The starting design was a nanobody of 123 residues for which the calculation found no reliable way of sitting on its target, a bacterial small CPxCG-related zinc finger protein. All the structures and outcomes described here were predicted by computation, and none was measured in an experiment.

The target sequence, possibly one domain of the protein, was: MNRIDRAFDTRPDLEREWLQDNTWCDACGEADLGMTSPYEYEQDGRIYVEGQCRRCGRQVRSEVKVENAG

The starting nanobody was: QVQLQESGGGLVQAGSSLRLACAATGSTSSIGLMGWYRQAPGKQRGMVAIILTSGRTSYADSVKGRFTISRDNAKNTVYLQMNSLKPEDTATYYCHAADSRPTIGYKGEGYYWGQGTQVTVSS

Modelled complex:
């Protein structure tokens, strides 16, 4: 399936901040450098938040996996 | 893997107080965000309150000044003190937690939802 846009800005402020801060940058080899210009989408039944590494500007992407815990 | 267990819901009269609790068990060391969402029939699930391990909090405008979220990091338990309850607070309240999943060279966020606890506020 192609990407399906999601409304990142409907998430609560602290959740958006947490998602933007908790990143992995392959180019820098470092966690938690954060991202700019976050964009949320669904692809193949998986939810992603994607942006640019705050240090190097390369693409970074986090998967948000929703699980039932009870 | 994280399990969430809510407690403290019930039927109360308007103006009453309730305290919800949610205990997280399992692989809880990476939980960075916990909170409460609620859903009334025919409405979308919405944020009520969230709290970070740092103690920073955020509240929905409709509950500010009446509800207080707190967190016991040692017990991995989040609480919602609900004062001055109104009929419009009637909903199923869901515990929510988010963690960073441990994967080599990858960070993903696991989002967890409890089964929900009913809060009903009669006029």
């Amino acid at each position: 399936m192609n990407r399906i846009d999601r409304a990142f800005d409907t998430r609560p402020d602290l959740e958006r901040e947490w998602l933007q801060d908790n990143t992995w940058c392959d180019a820098c080899g470092e966690a938690d450098l954060g991202m700019t210009s976050p964009y949320e989408y669904e692809q193949d039944g998986r939810i992603y938040v994607e942006g640019q590494c705050r240090r190097c500007g390369r693409q970074v992407r986090s998967e948000v996996k929703v699980e039932n815990a009870g | 893997q994280v399990q969430l267990q809510e407690s403290g819901g019930g039927l109360v009269q308007a103006g009453s107080s309730l305290r919800l609790a949610c205990a997280a068990t399992g692989s809880t060391s990476s939980i960075g965000l916990m909170g409460w969402y609620r859903q009334a029939p025919g409405k979308q699930r919405g944020m009520v309150a969230i709290i970070l391990t740092s103690g920073r909090t955020s509240y929905a405008d409709s509950v500010k000044g009446r509800f207080t979220i707190s967190r016991d990091n040692a017990k991995n338990t989040v609480y919602l003190q609900m004062n001055s309850l109104k009929p419009e607070d009637t909903a199923t309240y869901y515990c929510h937690a988010a963690d960073s999943r441990p994967t080599i060279g990858y960070k993903g966020e696991g989002y967890y939802w409890g089964q929900g606890t009913q809060v009903t506020v009669s006029s």

Residues were numbered sequentially along each chain, without an antibody numbering scheme. Each mutant was made from the running best and compared with it, and its replacements were carried forward only if it came out ahead.

The first mutant combined Y106H and K107T in the binder's CDR3. With the starting pose uncertain, neither old residue had an identifiable partner. The mutant was a poorer predicted binder. It also lacked a dependable pose, so no contact could explain the cost of the smaller ring and the lost positive charge.

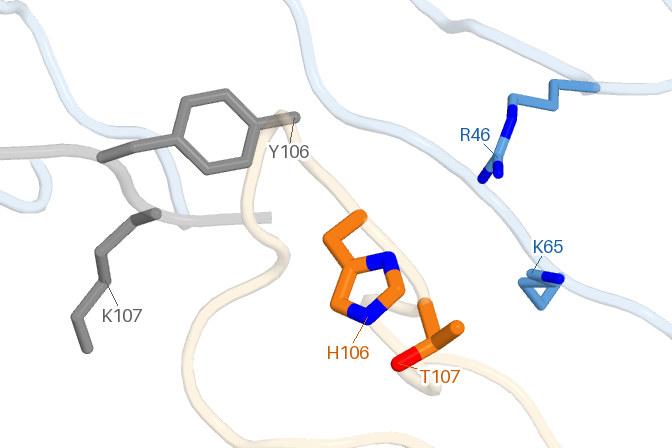
Y106H and K107T are shown near target Arg46 and Lys65, with the old binder laid onto the new pose, old side chains in gray, new ones in orange and target residues in blue. These views use one predicted model apiece and draw its polar contacts as dashes; the text counts only contacts that most of the models share.

P102F and G110I changed two other CDR3 residues whose partners were likewise unknown. The calculation favored this mutant, which became the running best. A defined pose emerged, with binder Phe102 against target Trp24 and Ala31, and binder Ile110 against target Glu67. Both replacements added nonpolar surface, and isoleucine may also have steadied an extended backbone where glycine had left it flexible. This comparison could not divide the credit between them.

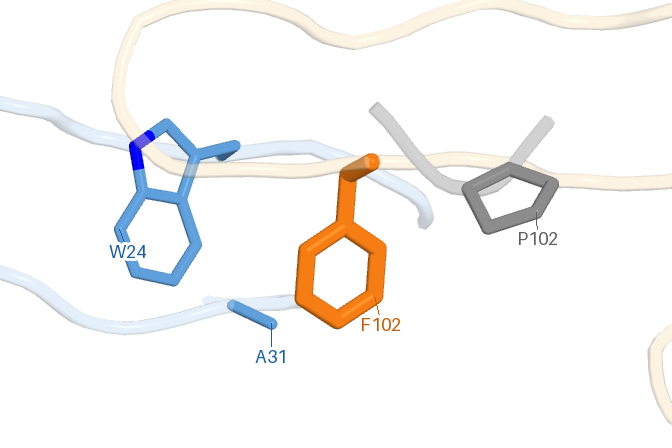
P102F is shown with target Trp24 and Ala31, the old binder overlaid on the new pose.

In CDR2, S58Q lengthened a serine that touched target Leu14. The mutant was a better predicted binder and was carried forward. Gln58 lay along target Pro12, Asp13 and Leu14 and hydrogen-bonded to the backbone of the latter two. These residues began a helix, where backbone amides commonly lack partners, and glutamine probably had the reach to satisfy them.

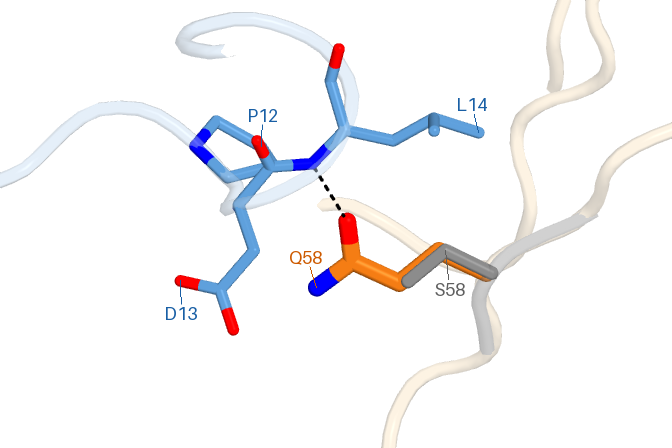
S58Q is shown beside target Pro12, Asp13 and Leu14.

L52Q and R56L were made together in CDR2. Binder Leu52 had rested on target Leu14 and Trp18, while Arg56 had touched the same leucine and formed a salt bridge with target Glu17. The pair was predicted to diminish binding. Each new side chain reached only target Leu14. Losing both the nonpolar contact with the tryptophan and the charge pair plausibly outweighed some packing gained elsewhere, although neither loss was tested alone.

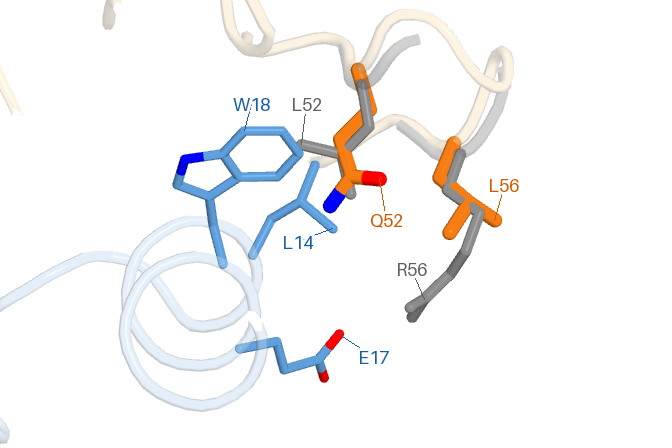
L52Q and R56L are shown with target Leu14, Glu17 and Trp18.

K107R exchanged one basic CDR3 residue for another. The lysine had touched target Trp24 and Ser62, hydrogen-bonded to the backbone of target Asn22, and paired its main chain with that of target Glu63. The mutant was about equal by the score and was not kept. Arginine preserved the main-chain pairing, lay against target Asn22, Thr23 and Ser62, bonded to the Thr23 backbone and formed a salt bridge with target Asp32. It left the tryptophan, however, and seemed to trade one set of interactions for another of similar worth.

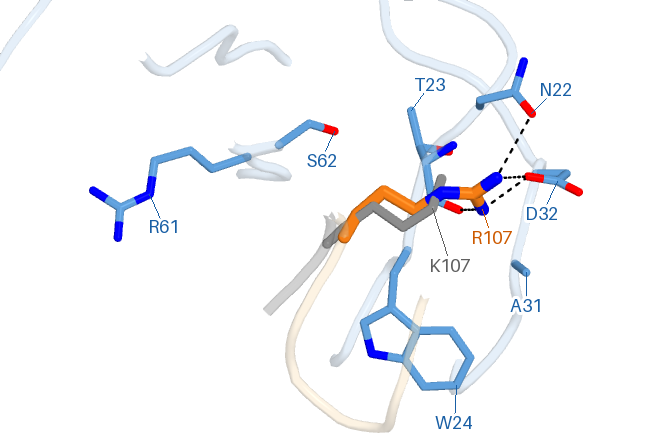
K107R is shown among target Asn22, Thr23, Trp24, Asp32 and Ser62.

I50K replaced a CDR2 isoleucine that lay against Leu14 and Glu15 of the target helix. The calculation strongly disfavored it. Lys50 lost both contacts and touched target Trp18 instead, making no salt bridge with the glutamate. A charged group was probably costly to accommodate in this largely nonpolar part of the interface, even with an acid nearby.

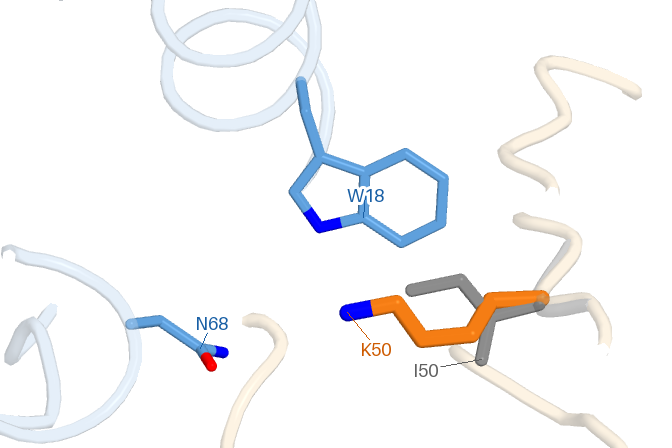
I50K is shown with target Trp18 and Asn68, the old binder overlaid on the new pose.

Y106F removed the hydroxyl from a CDR3 tyrosine that both touched and hydrogen-bonded to target Glu63. The replacement was predicted to boost binding greatly, and it joined the running best. Phe106 lay across Glu63 and Lys65 of the target strand. Nearby, binder Phe102 gained contact with target Thr23, while binder Lys107 let go of target Asn22 and Ser62. The hydroxyl's bond may not have repaid the cost of shedding water, and the plain ring may have fitted better on the aliphatic stems of the two charged residues. The contacts alone did not explain the size of the gain.

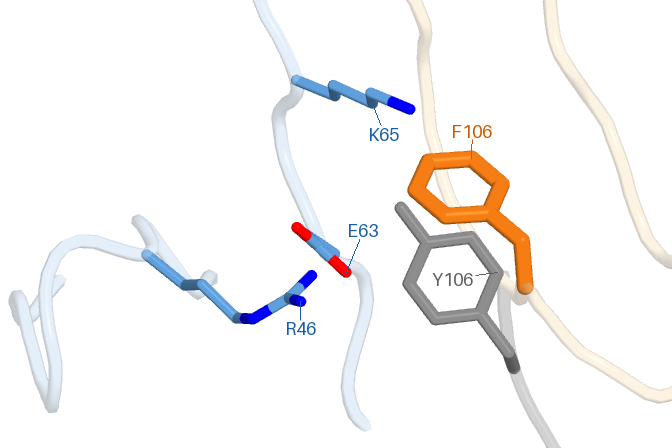
Y106F is shown with target Arg46, Glu63 and Lys65.

Next to it, G105D placed an acid at a glycine that had no lasting contact with the target. Predicted binding was essentially unchanged, and the glycine stayed. Aspartate found no regular partner either, which suggested that this point in CDR3 lay outside the interface.

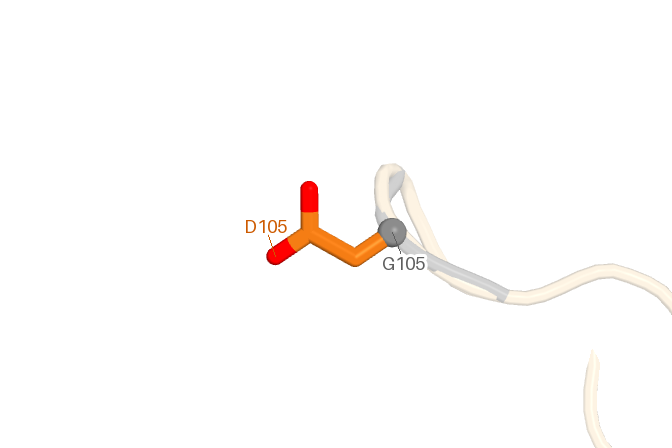
G105D is shown with no target residue close enough to be drawn.

S100P and E109F were combined in CDR3. Ser100 had only grazed target Trp18 and Asn22. Glu109 had lain against target Trp18 and Leu19, its backbone hydrogen-bonded to that of target Glu63 and Lys65. The mutant was superior by the score and became the running best. Pro100 settled onto the residues that serine had grazed, and Phe109 kept the glutamate's contacts while adding target Asn22 and Ser62. Binder Ile50 also reached target Pro12, and binder Ile110 reached target Lys65. An aromatic ring probably suited the tryptophan and leucine better than a carboxylate had, and proline may have stiffened the loop, but their contributions were not separated.

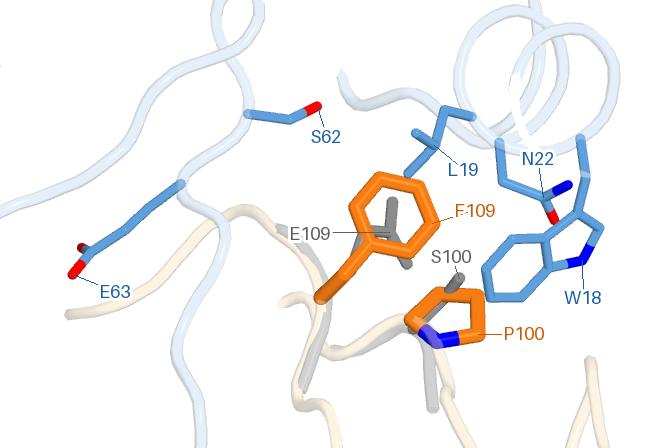
S100P and E109F are shown with target Trp18, Leu19, Asn22, Ser62 and Glu63.

I50W enlarged the CDR2 isoleucine, which now touched target Pro12, Leu14 and Glu15. The calculation had no real preference, so isoleucine was retained. Tryptophan kept the proline and glutamate contacts but lost the leucine. Set beside I50K, this suggested that the position tolerated extra bulk much more readily than a positive charge.

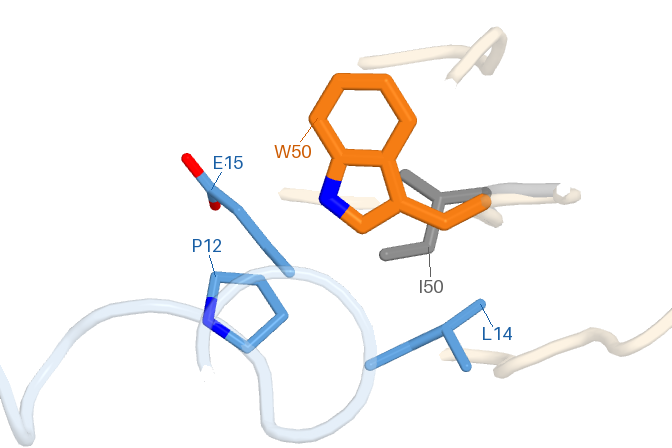
I50W is shown against target Pro12, Leu14 and Glu15.

Y111L altered a CDR3 tyrosine that spanned the target's helix and strand. It had hydrogen-bonded to target Glu15, packed against that residue, Val64 and Val66, and paired its backbone with target Lys65 and Glu67. The mutant was a poorer predicted binder. Leucine kept the valines and the backbone pairing but no longer reached Glu15. New main-chain bonds from binder Leu4 and Trp113 to the target's tail did not compensate, so the tyrosine's link to the helix probably mattered.

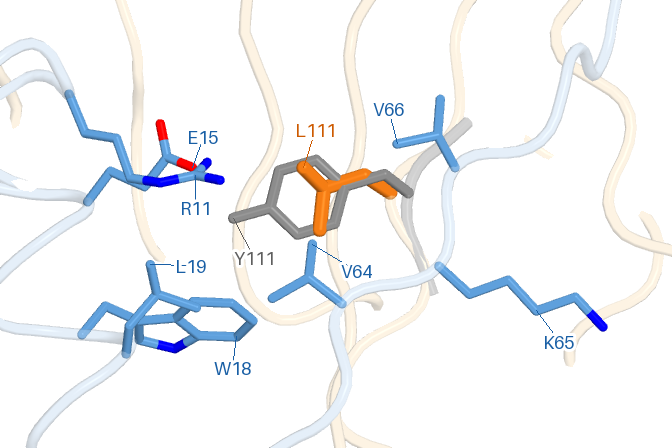
Y111L is shown with target Glu15, Trp18, Val64, Lys65 and Val66.

F109E and I110G returned two CDR3 positions to their starting residues. Phe109 had contacted target Trp18, Leu19, Asn22 and Ser62 while pairing with the strand backbone, and Ile110 had rested on target Lys65 and Glu67. The mutant was far inferior by the score. The pose shifted, neither new residue held on to the target, and binder Pro100, Phe102 and Phe106 also lost contacts. Glu109 had earlier paired with the strand when isoleucine was its neighbor, so the glycine may have helped to loosen this segment.

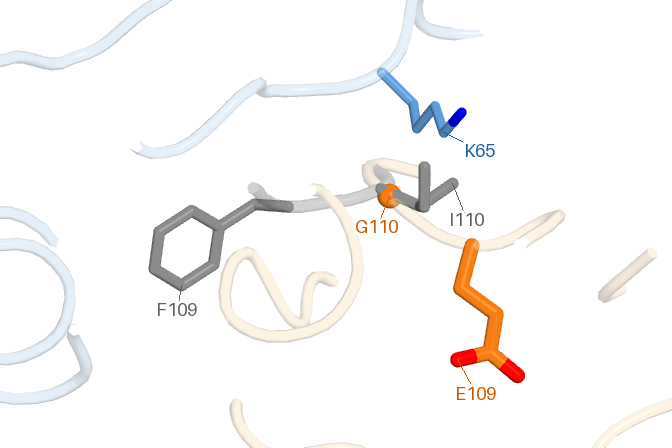
F109E and I110G are shown near target Lys65, the old binder overlaid on the new pose.

L52F in CDR2 was paired with Y112R in CDR3. The leucine had touched target Leu14 and Trp18, and the tyrosine target Glu67. The mutant was a comparable predicted binder and was not adopted. Phe52 kept the same partners and Arg112 added a salt bridge with target Glu67, but binder Ile50 lost target Leu14 and Glu15. The larger ring may have crowded its neighbor and cancelled a gain, or both changes may simply have mattered little.

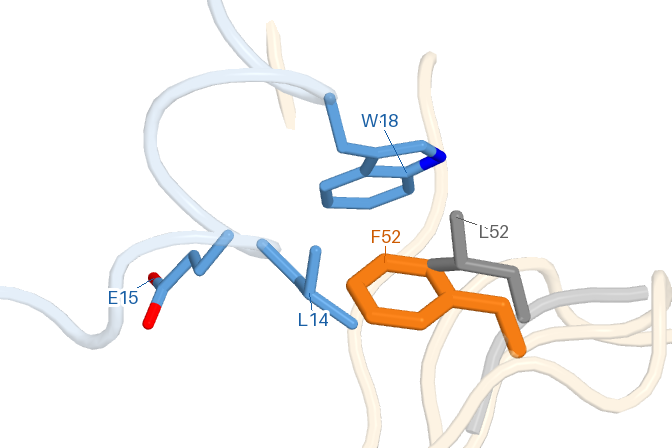
L52F is shown beside target Leu14, Glu15 and Trp18.

G108S and F109Y each introduced a hydroxyl into CDR3. Gly108 had only brushed target Ser62 and Glu63, while Phe109 sat among target Trp18, Leu19, Asn22 and Ser62. The pair was predicted to diminish binding sharply. Ser108 touched target Glu63, and Tyr109 kept the ring's contacts while hydrogen-bonding to the backbone of target Leu19 and Asn22. Binder Lys107 gained a salt bridge with target Asp32, but binder Ile50, Pro100 and Phe102 all lost some packing. The extra atoms may have strained a close fit, or the loop may have needed glycine's backbone freedom. In either case, added polar bonds did not ensure a better prediction.

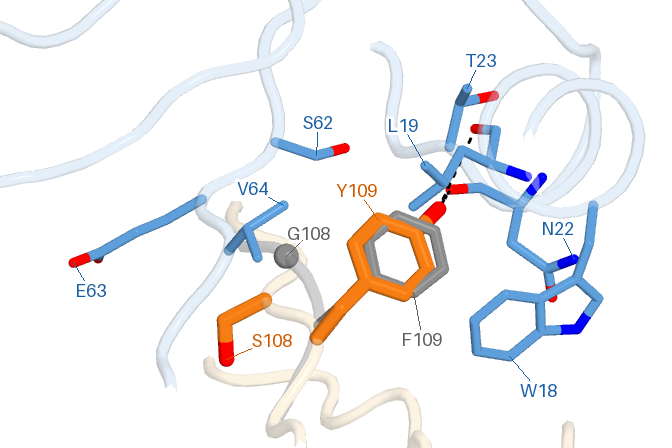
G108S and F109Y are shown with target Trp18, Leu19, Asn22, Ser62 and Glu63.

Q58S and F102P restored starting residues in CDR2 and CDR3. Gln58 had bonded to the backbone at the start of the target helix, and Phe102 had covered target Thr23, Trp24 and Ala31. This mutant was a much poorer predicted binder. Serine touched only target Leu14, proline had no persistent partner, and binder Ile110 lost target Lys65. A new salt bridge from binder Lys107 to target Asp26 apparently could not make up for losses on two separate patches.

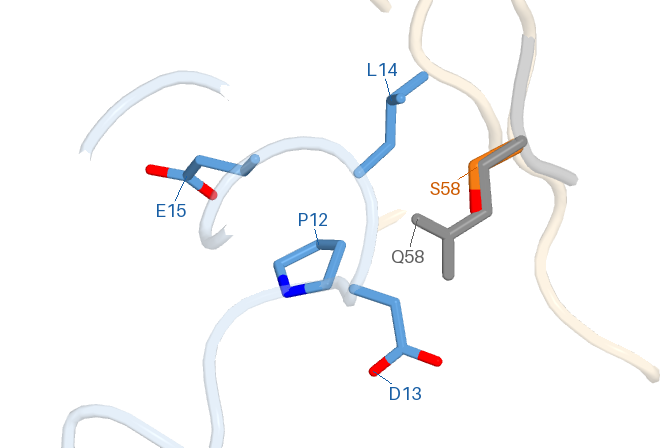
Q58S is shown with target Pro12, Asp13, Leu14 and Glu15.

K107H and Y112W changed two CDR3 side chains that leaned on target Trp24 and Glu67, respectively. The mutant was level by the score, and the running best stood. His107 kept the tryptophan contact and the backbone bond to target Glu63. Trp112 stayed on the glutamate at target position 67 and, along with binder Gln3, reached target Ala69. Both positions seemed permissive, and extra contact with the target's tail appeared to be worth little.

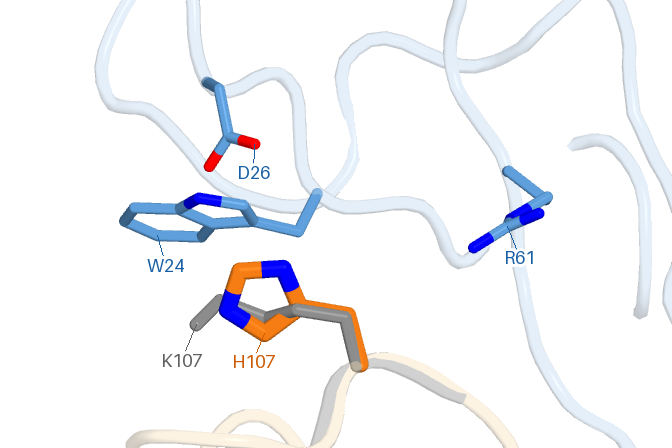
K107H is shown near target Trp24, Asp26 and Arg61.

F102M and K107R changed two CDR3 residues that shared target Trp24, the phenylalanine also touching target Thr23 and Ala31. The calculation disfavored the pair. Methionine held only the tryptophan, arginine again formed its salt bridge with target Asp32, and binder Pro100, Phe106 and Ile110 lost some packing. Since K107R alone had been neutral in an earlier design, the loss of the broad, rigid ring at position 102 was the likelier cause.

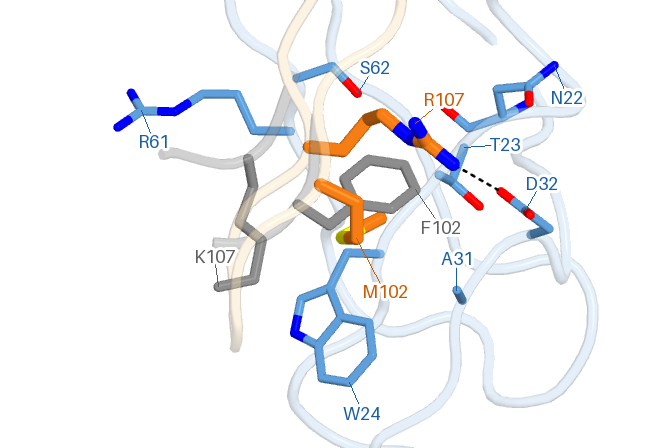
F102M and K107R are shown with target Asn22, Thr23, Trp24, Ala31 and Asp32.

F102P was then made alone, replacing the ring that lay on target Thr23, Trp24 and Ala31. The mutant was inferior by the score. Proline made no stable contact and binder Ile110 lost target Lys65, although binder Arg101 and Lys107 formed salt bridges with target Asp32 and Asp26, respectively. Aromatic packing on this target loop thus seemed more valuable than pairing with its acids. The setback was smaller than when Q58S accompanied it, supporting a separate contribution from Gln58.

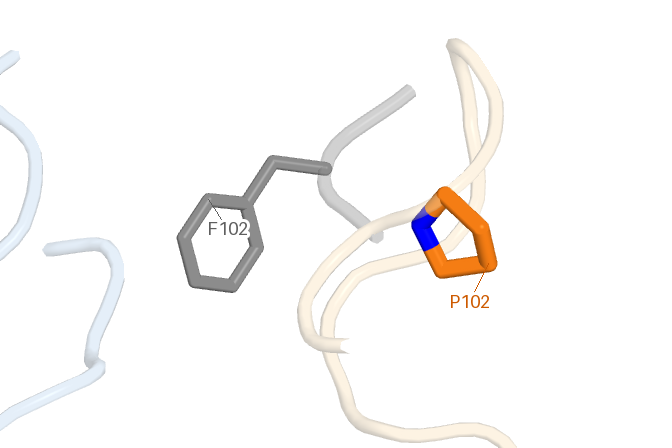
F102P is shown with the old binder overlaid on the new pose and no target residue near enough to be drawn.

I50F in CDR2 was combined with Y111K in CDR3. Ile50 had touched target Pro12, Leu14 and Glu15, and Tyr111 had linked that glutamate to the target strand around Val64 and Val66. The calculation strongly disfavored the mutant. It had no trustworthy pose from which to read new contacts. Position 50 had accepted tryptophan, whereas position 111 had suffered even with leucine, so suspicion fell on the lysine, though it was not tested alone.

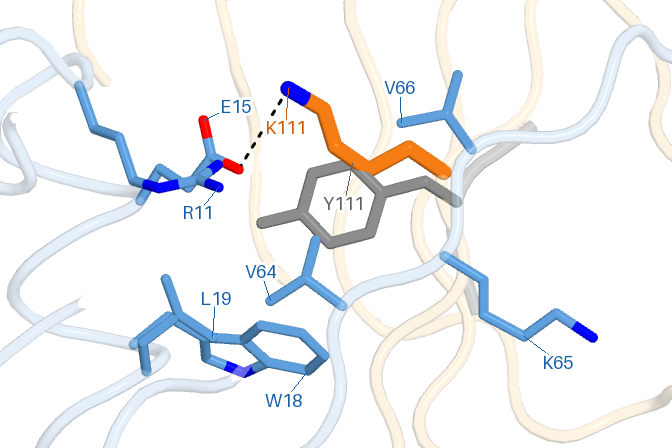
Y111K is shown with target Glu15, Trp18, Val64, Lys65 and Val66.

The best design overall carried S58Q, S100P, P102F, Y106F, E109F and G110I. It was a far better predicted binder than the start, and its interface was modelled with confidence.

Its sequence was: QVQLQESGGGLVQAGSSLRLACAATGSTSSIGLMGWYRQAPGKQRGMVAIILTSGRTQYADSVKGRFTISRDNAKNTVYLQMNSLKPEDTATYYCHAADPRFTIGFKGFIYYWGQGTQVTVSS

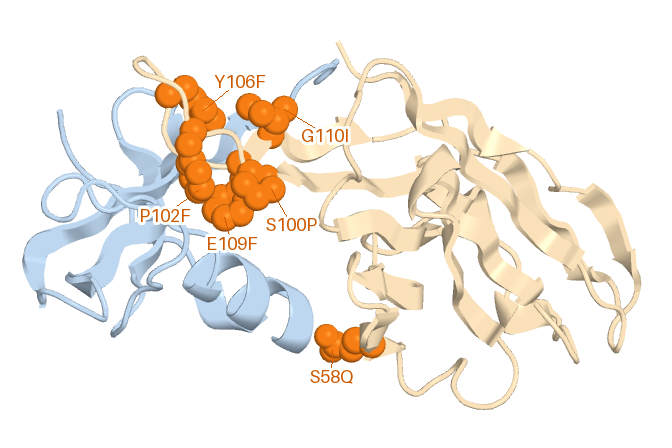
The whole final complex is shown with the target in pale blue, the binder in pale orange and the side chains that differ from the start as orange spheres.

Taken together, the predictions favored a binder whose CDR3 paired its backbone with the target from Glu63 to Glu67, through binder positions 107, 109 and 111, and surrounded that pairing with largely nonpolar side chains. The preferred set was phenylalanine at 106 over the strand, phenylalanine at 109 against target Trp18 and Leu19, isoleucine at 110, and tyrosine at 111 reaching target Glu15. Phenylalanine at 102 covered the target loop around Trp24, and proline at 100 lay on target Trp18, although the evidence for positions 100, 109 and 110 came only from paired replacements. On the target helix, the calculation favored glutamine at binder position 58 to bond with the backbone and nonpolar residues at 50 and 52, with binder Arg56 retained opposite target Glu17.

Binder positions 105, 107 and 112 accepted several replacements without benefit, and added salt bridges never brought a predicted gain. The predictions argued against lysine at 50, against giving up the rings at 102 and 111, and against a hydroxyl on the ring at 106. They also disfavored the pairs L52Q with R56L, G108S with F109Y, and F109E with I110G. Close nonpolar packing around a paired backbone, supported by a few well-placed hydrogen bonds, was what this target was predicted to reward.